The binder covers a mostly helical surface of the transcriptional regulator MraZ from Rhodospirillales, where phenylalanine, leucine and isoleucine side chains lie among polar and charged ones. It is a 69-residue minibinder that meets this surface with two helices.

Target sequence: MALFVSTFVNKVDRKGRVSVPAPFRAALSNQMPQGIVVFPSFTAAAIEGCGNDFLEQLATSTTAAFDLFSPEQDDLNTLIFSSSHQLAWDPEGRVMLPEEILAHANITEQAAFVGKGRTFQIWEPQALKSHTEEARKRALQNRPQIALRTPEVK

Starting binder: SADLEALIRFNRNALEGLQQELRKVRRARRRDDTPELQAEDIKIQRMIRLARKIIRNLEQELAEEEARQ

All structures and changes in binding described here are computed predictions, not laboratory observations. Each step makes one or more mutations in the current lead, the best binder so far.

Step 1. What does Q20R do in the binder's first helix?

Result: Predicted affinity is about unchanged, and the starting design remains the current lead. The glutamine only grazes target F42 and T43, whereas arginine rests against T43 and hydrogen-bonds to its backbone. An added hydrogen bond need not bring a gain.

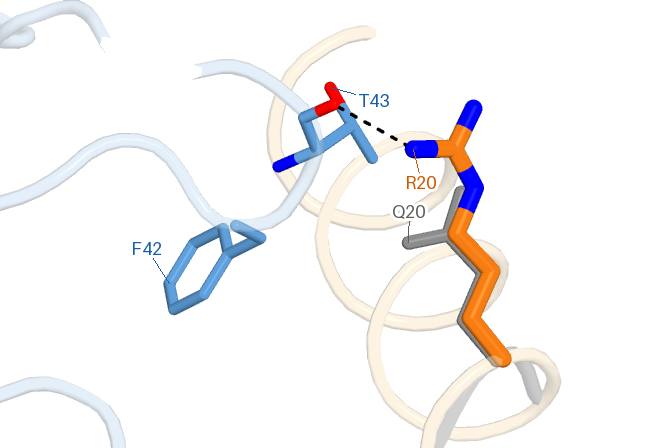
Q20R beside target F42 and T43, with the old side chain gray, the new one orange and target residues blue. Here and below, any dashes link polar atoms that lie close in one sampled model; the text follows the consensus of the predictions, so the two can differ.

Step 2. How does the binder respond to F10W/K43R/I54H?

Result: Predicted affinity falls, and the mutations are dropped. In the current lead, F10 sits among target F39, F42, F54, L58 and I80, while binder K43 meets target D75 and binder I54 meets target T62. The variant cannot be placed reliably. Tryptophan may crowd the hydrophobic cluster, but its effect cannot be separated from the others.

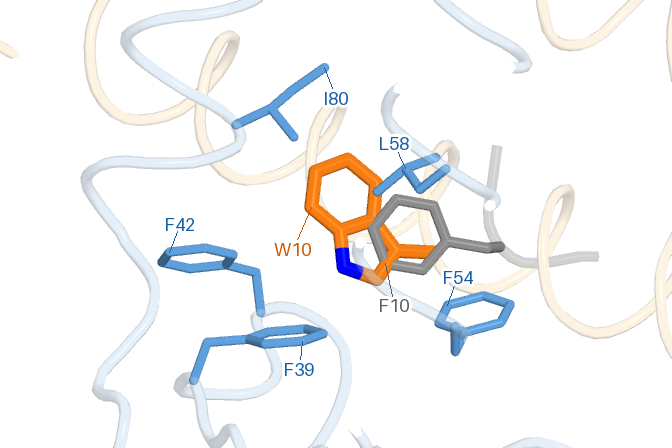
F10W among target F39, F42, F54, L58 and I80.

Step 3. What follows from I54V/N57E in the second helix?

Result: The variant scores below the current lead. Binder I54 and N57 originally touch target T62 and F66, respectively. Valine shortens a hydrophobic side chain and glutamate brings charge near an aromatic ring. Either could hurt, though there is no dependable model of the new complex.

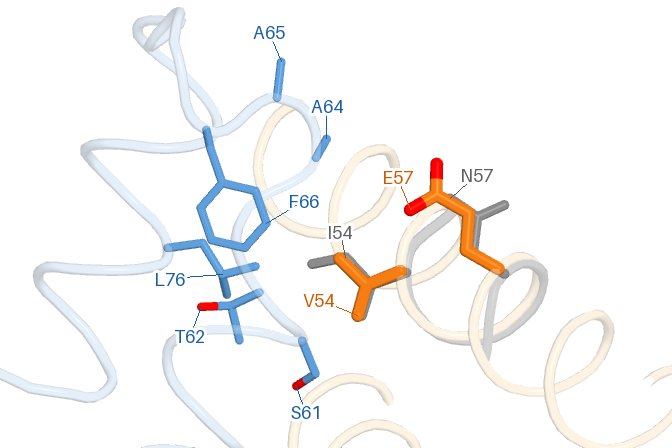
I54V/N57E with target S61, T62, A64, A65, F66 and L76.

Step 4. Where does A2G/A14E/L18M leave the design?

Result: The modelled interaction gets much weaker. Beforehand, binder A2 skims target R118, binder A14 lies against target F42, and binder L18 against target L79. The new contacts are uncertain. Glutamate may be costly to bury beside a phenylalanine, and glycine may loosen the helix, but no single cause is isolated.

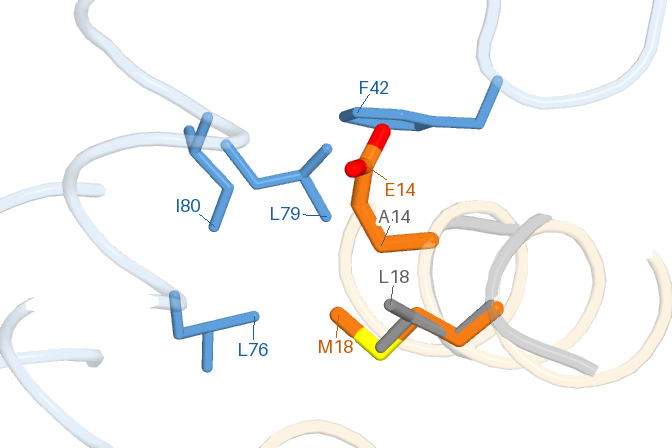
L18M and A14E, overlaid on the earlier design's pose, near target F42, L76, L79 and I80.

Step 5. What happens with L7Q/G17Y?

Result: Predicted affinity rises, and this becomes the current lead. Binder Q7 keeps the leucine's contacts with target F54, Q57 and L58 and adds a hydrogen bond to S61. Where glycine hardly reaches the target, binder Y17 lies against target F42 and L79, plausibly covering exposed hydrophobic surface with its ring. Nearby, binder N13 picks up target F42 and T43, while binder F10 loses target F54 and binder E16 loses target T43. This step alone cannot divide the credit.

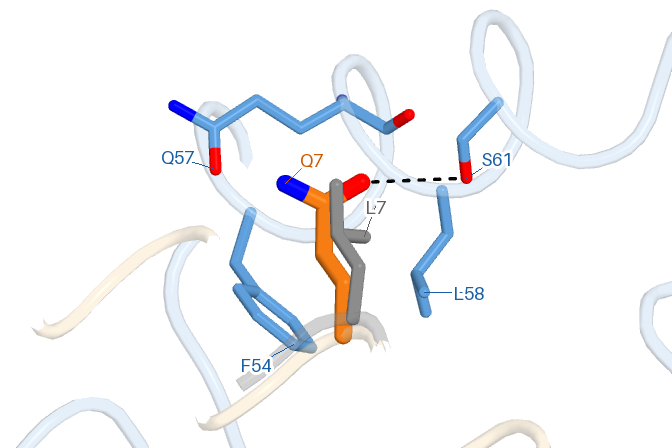
L7Q with target F54, Q57, L58 and S61.

Step 6. How does F10Y/I54F fare?

Result: It scores far below the current lead, with no trustworthy bound arrangement. Tyrosine would bring a hydroxyl to where binder F10 meets the nonpolar target residues F39, F42, L58 and I80. Phenylalanine adds bulk where binder I54 meets target T62. Either may fit poorly.

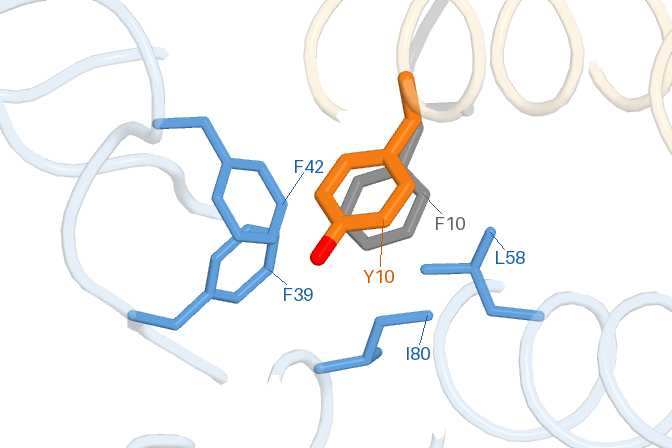
F10Y, overlaid on the earlier design's pose, among target F39, F42, L58 and I80.

Step 7. What is the effect of A6L/Q7Y/R46H?

Result: Predicted affinity falls sharply. In the current lead, A6 nestles against target F54 and R118, binder Q7 hydrogen-bonds to target S61, and binder R46 brushes target E72. Enlarging two neighbours that both face target F54 may cause crowding, but the variant's placement is too uncertain to confirm it.

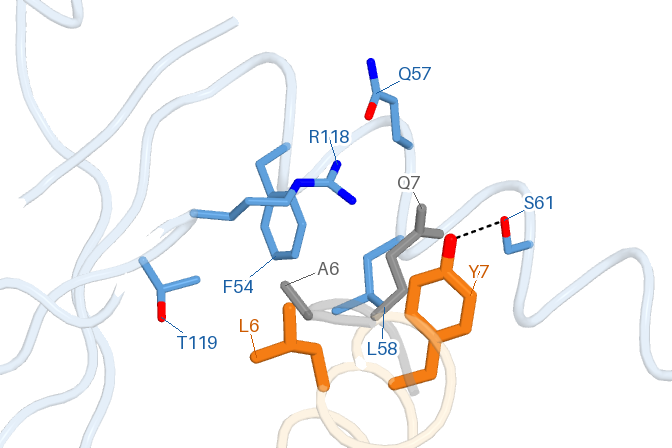
Q7Y and A6L with target F54, Q57, L58, S61, R118 and T119.

Step 8. What does the reversal Q7L do by itself?

Result: The variant scores about level with the current lead, so Q7 stays. Leucine keeps the contacts with target F54, Q57 and L58 and gives up the hydrogen bond to S61. Since this variant differs from the start only by G17Y, the tyrosine appears to account for most of the gain in step 5.

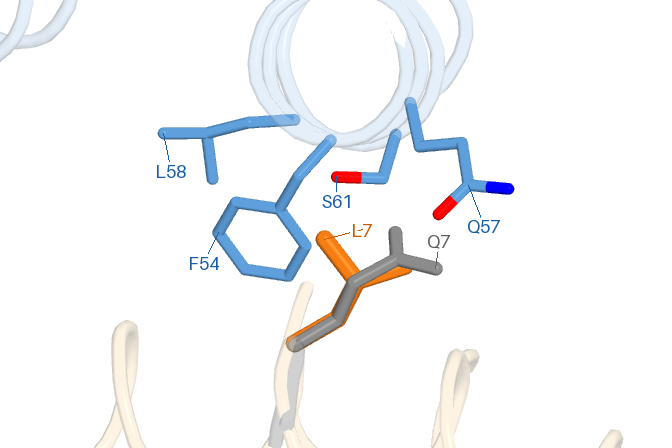
Q7L beside target F54, Q57, L58 and S61.

Step 9. How does A2Q, near the binder's amino terminus, compare?

Result: The modelled interaction holds steady, and the mutation is not kept. Glutamine makes fuller contact with target R118 than alanine does, but binder D3 stops packing against that arginine and binder N13 loses target F42. These changes may offset one another.

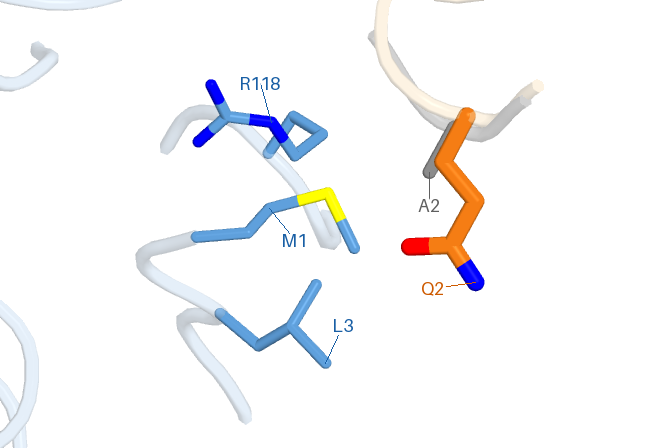
A2Q near target M1, L3 and R118.

Step 10. What comes of N11F?

Result: The modelled interaction gets stronger, and F11 joins the current lead. Asparagine makes only glancing contact with target L58, S61 and T62, whereas phenylalanine settles against them. In the second helix, binder K53 gains a hydrogen bond to the backbone of target A65, which binder I54 now touches too. The gain belongs to this single mutation, probably because the ring fills a loosely packed space beside a leucine.

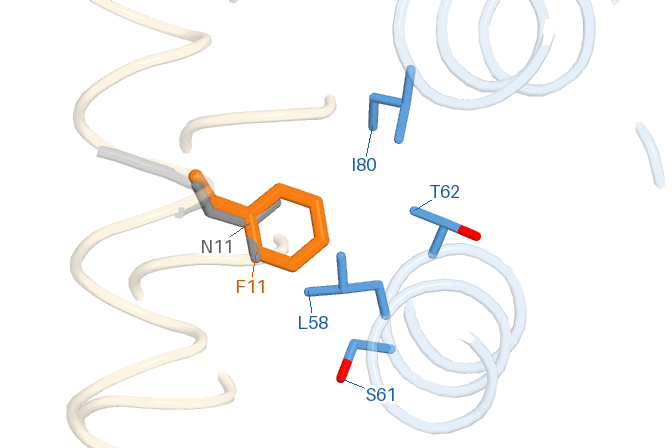
N11F with target L58, S61, T62 and I80.

Step 11. What does Q7L/K43R do?

Result: Predicted affinity falls steeply, and the binder has no reliable placement. In the current lead, Q7 hydrogen-bonds to target S61 and binder K43 lies against target D75. Q7L is harmless in step 8, which casts suspicion on K43R despite its conserved charge. However, leucine could behave differently now that binder F11 sits one turn away.

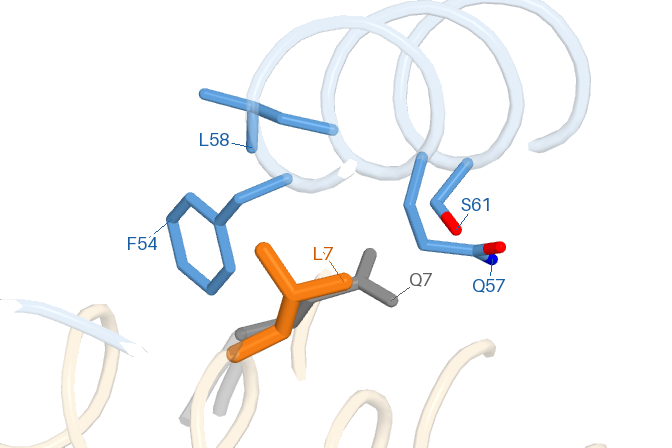
Q7L shown with target F54, Q57, L58 and S61.

Step 12. How does T34S in the binder's loop affect the design?

Result: Predicted affinity stays about the same, and T34 is retained. Neither threonine nor serine makes lasting contact with the target, which probably explains the indifference.

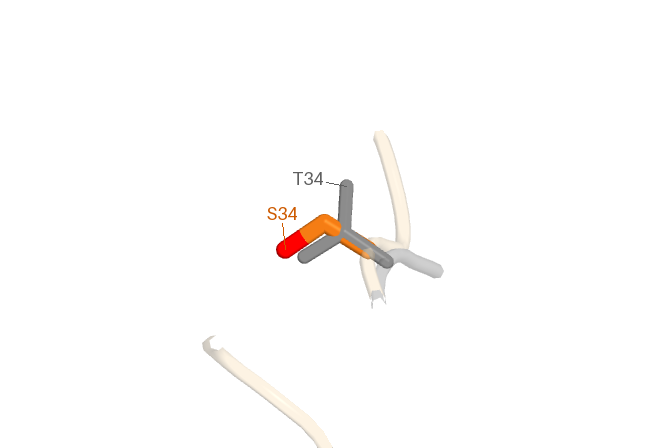
T34S, with no target residue close enough to draw.

Step 13. What happens when the mutations are Q7L/F10G?

Result: The variant scores far below the current lead, and its contacts cannot be assigned with confidence. Glycine removes the ring that sits among target F39, F42, L58 and I80, and it also favors helices less. That is the likelier cause, although Q7L removes the hydrogen bond to target S61 at the same time.

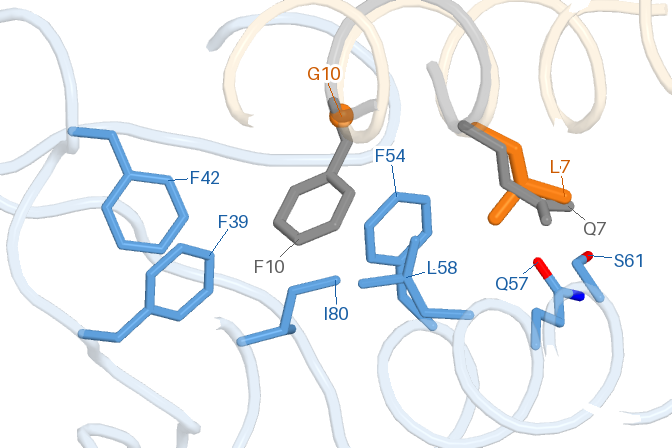
Q7L/F10G with target F39, F42, F54, Q57, L58, S61 and I80.

Step 14. How does F11I/A14R/K43L compare with the current lead?

Result: The modelled interaction gets weaker, and the binder shifts on the target. Binder R14 trades alanine's contact with target F42 for F39 and L79, and hydrogen-bonds to target S84 and the backbones of L79 and I80. Meanwhile, binder I11 keeps target L58 but loses S61 and T62, and binder L43 leaves target D75. Binder F10 and N13 gain contacts, while binder D3, A6 and Q7 lose some. The new hydrogen bonds apparently do not repay the disturbed packing.

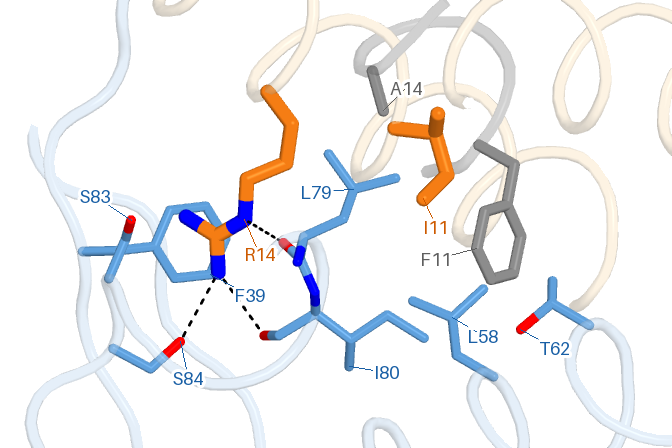
A14R and F11I with target F39, L58, T62, L79, I80, S83 and S84.

Step 15. What follows from L18F/K53R?

Result: Predicted affinity falls. Binder F18 keeps leucine's contact with target L79 and adds L76. Binder R53 keeps lysine's hydrogen bond to the backbone of target A65 and also rests against that residue. The contacts do not explain the decline.

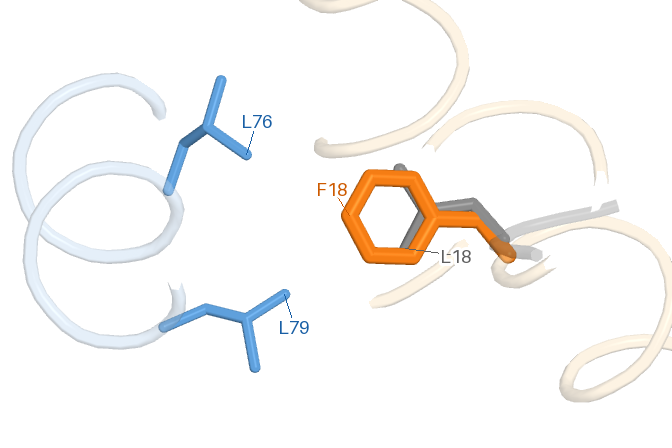
L18F beside target L76 and L79.

Step 16. Where does Q20R/L50A/A51V leave the design?

Result: It scores above the current lead and replaces it. Binder R20 hydrogen-bonds to the backbone of target F42, where glutamine has no stable contact. Binder A50 loses leucine's contact with target Q73 but keeps F66, E72 and L76, and binder V51 presses against target L76, which alanine scarcely reaches. Binder F11 loses target T62. Moving bulk from position 50 to 51 may improve the fit around target L76. Q20R alone is neutral in step 1, but in a different background, so the credit remains unresolved.

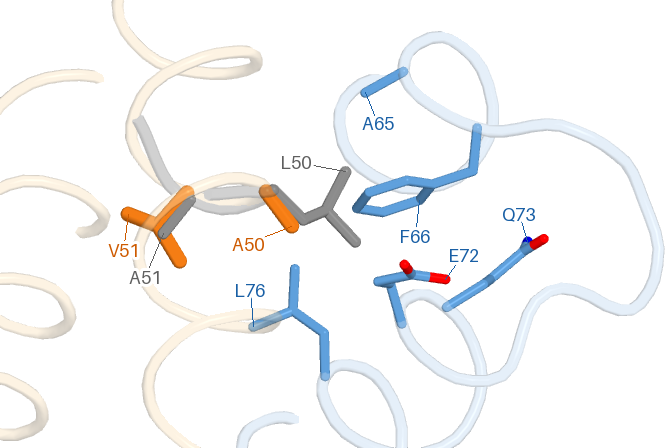
L50A and A51V with target A65, F66, E72, Q73 and L76.

Step 17. What is the effect of R9D/L18Y/R46H?

Result: The modelled interaction gets far weaker, and the current lead stands. Binder D9 loses arginine's faint contact with target K116, while binder Y18 still meets target L79. Binder H46 only brushes target E72, against which arginine rests. Binder K43 also loses target D75, though binder E16 gains target T43. Removing positive charge near the acidic E72 and D75 of the target may contribute, as may a ring at binder position 18.

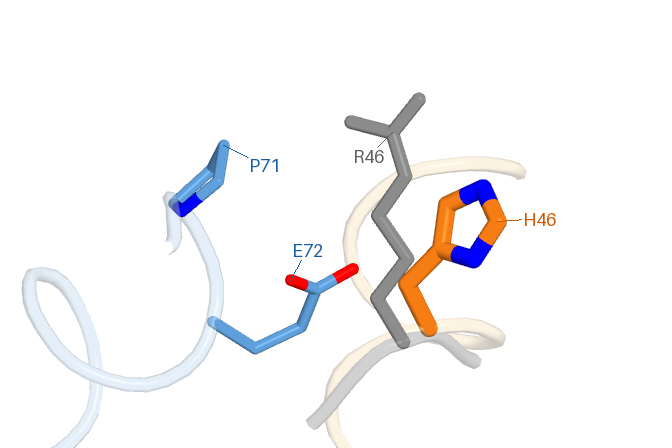
R46H near target P71 and E72.

The best design overall comes from step 16 and carries L7Q/N11F/G17Y/Q20R/L50A/A51V. It scores far above the start, and its interface is predicted with confidence.

Final binder: SADLEAQIRFFRNALEYLQRELRKVRRARRRDDTPELQAEDIKIQRMIRAVRKIIRNLEQELAEEEARQ

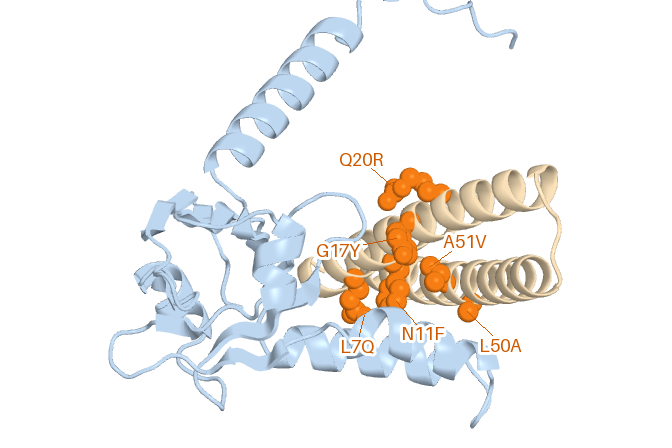
The whole final complex, with the target pale blue, the binder pale orange and side chains that differ from the start as orange spheres.

Against MraZ, the predictions favor aromatic side chains along the binder's first helix: F10 among target F39, F42, L58 and I80, binder F11 against target L58, S61 and I80, and binder Y17 over target F42 and L79. The evidence is most direct for F11 and Y17. Around these rings, the better designs keep alanine at binder positions 6 and 14 and leucine at 18. Position 7 accepts glutamine or leucine before F11 arrives, but only glutamine has support afterwards.

On the second helix, the predictions favor compact nonpolar side chains, with binder M47, A50 and V51 around target L76 and binder I54 against target T62, A65 and F66. Charged residues complete the interface: binder K43 and R46 face target D75 and E72, binder D3 pairs with target R118, and binder R20 and K53 reach the target backbone.

The predictions discourage replacing binder F10, K43, R46 or I54, putting a charge at position 14, or putting a ring at 18, although each warning comes from combined mutations. Extra contacts or hydrogen bonds do not by themselves ensure higher predicted affinity. The clearest gains come from placing a ring where a small residue leaves hydrophobic target surface uncovered.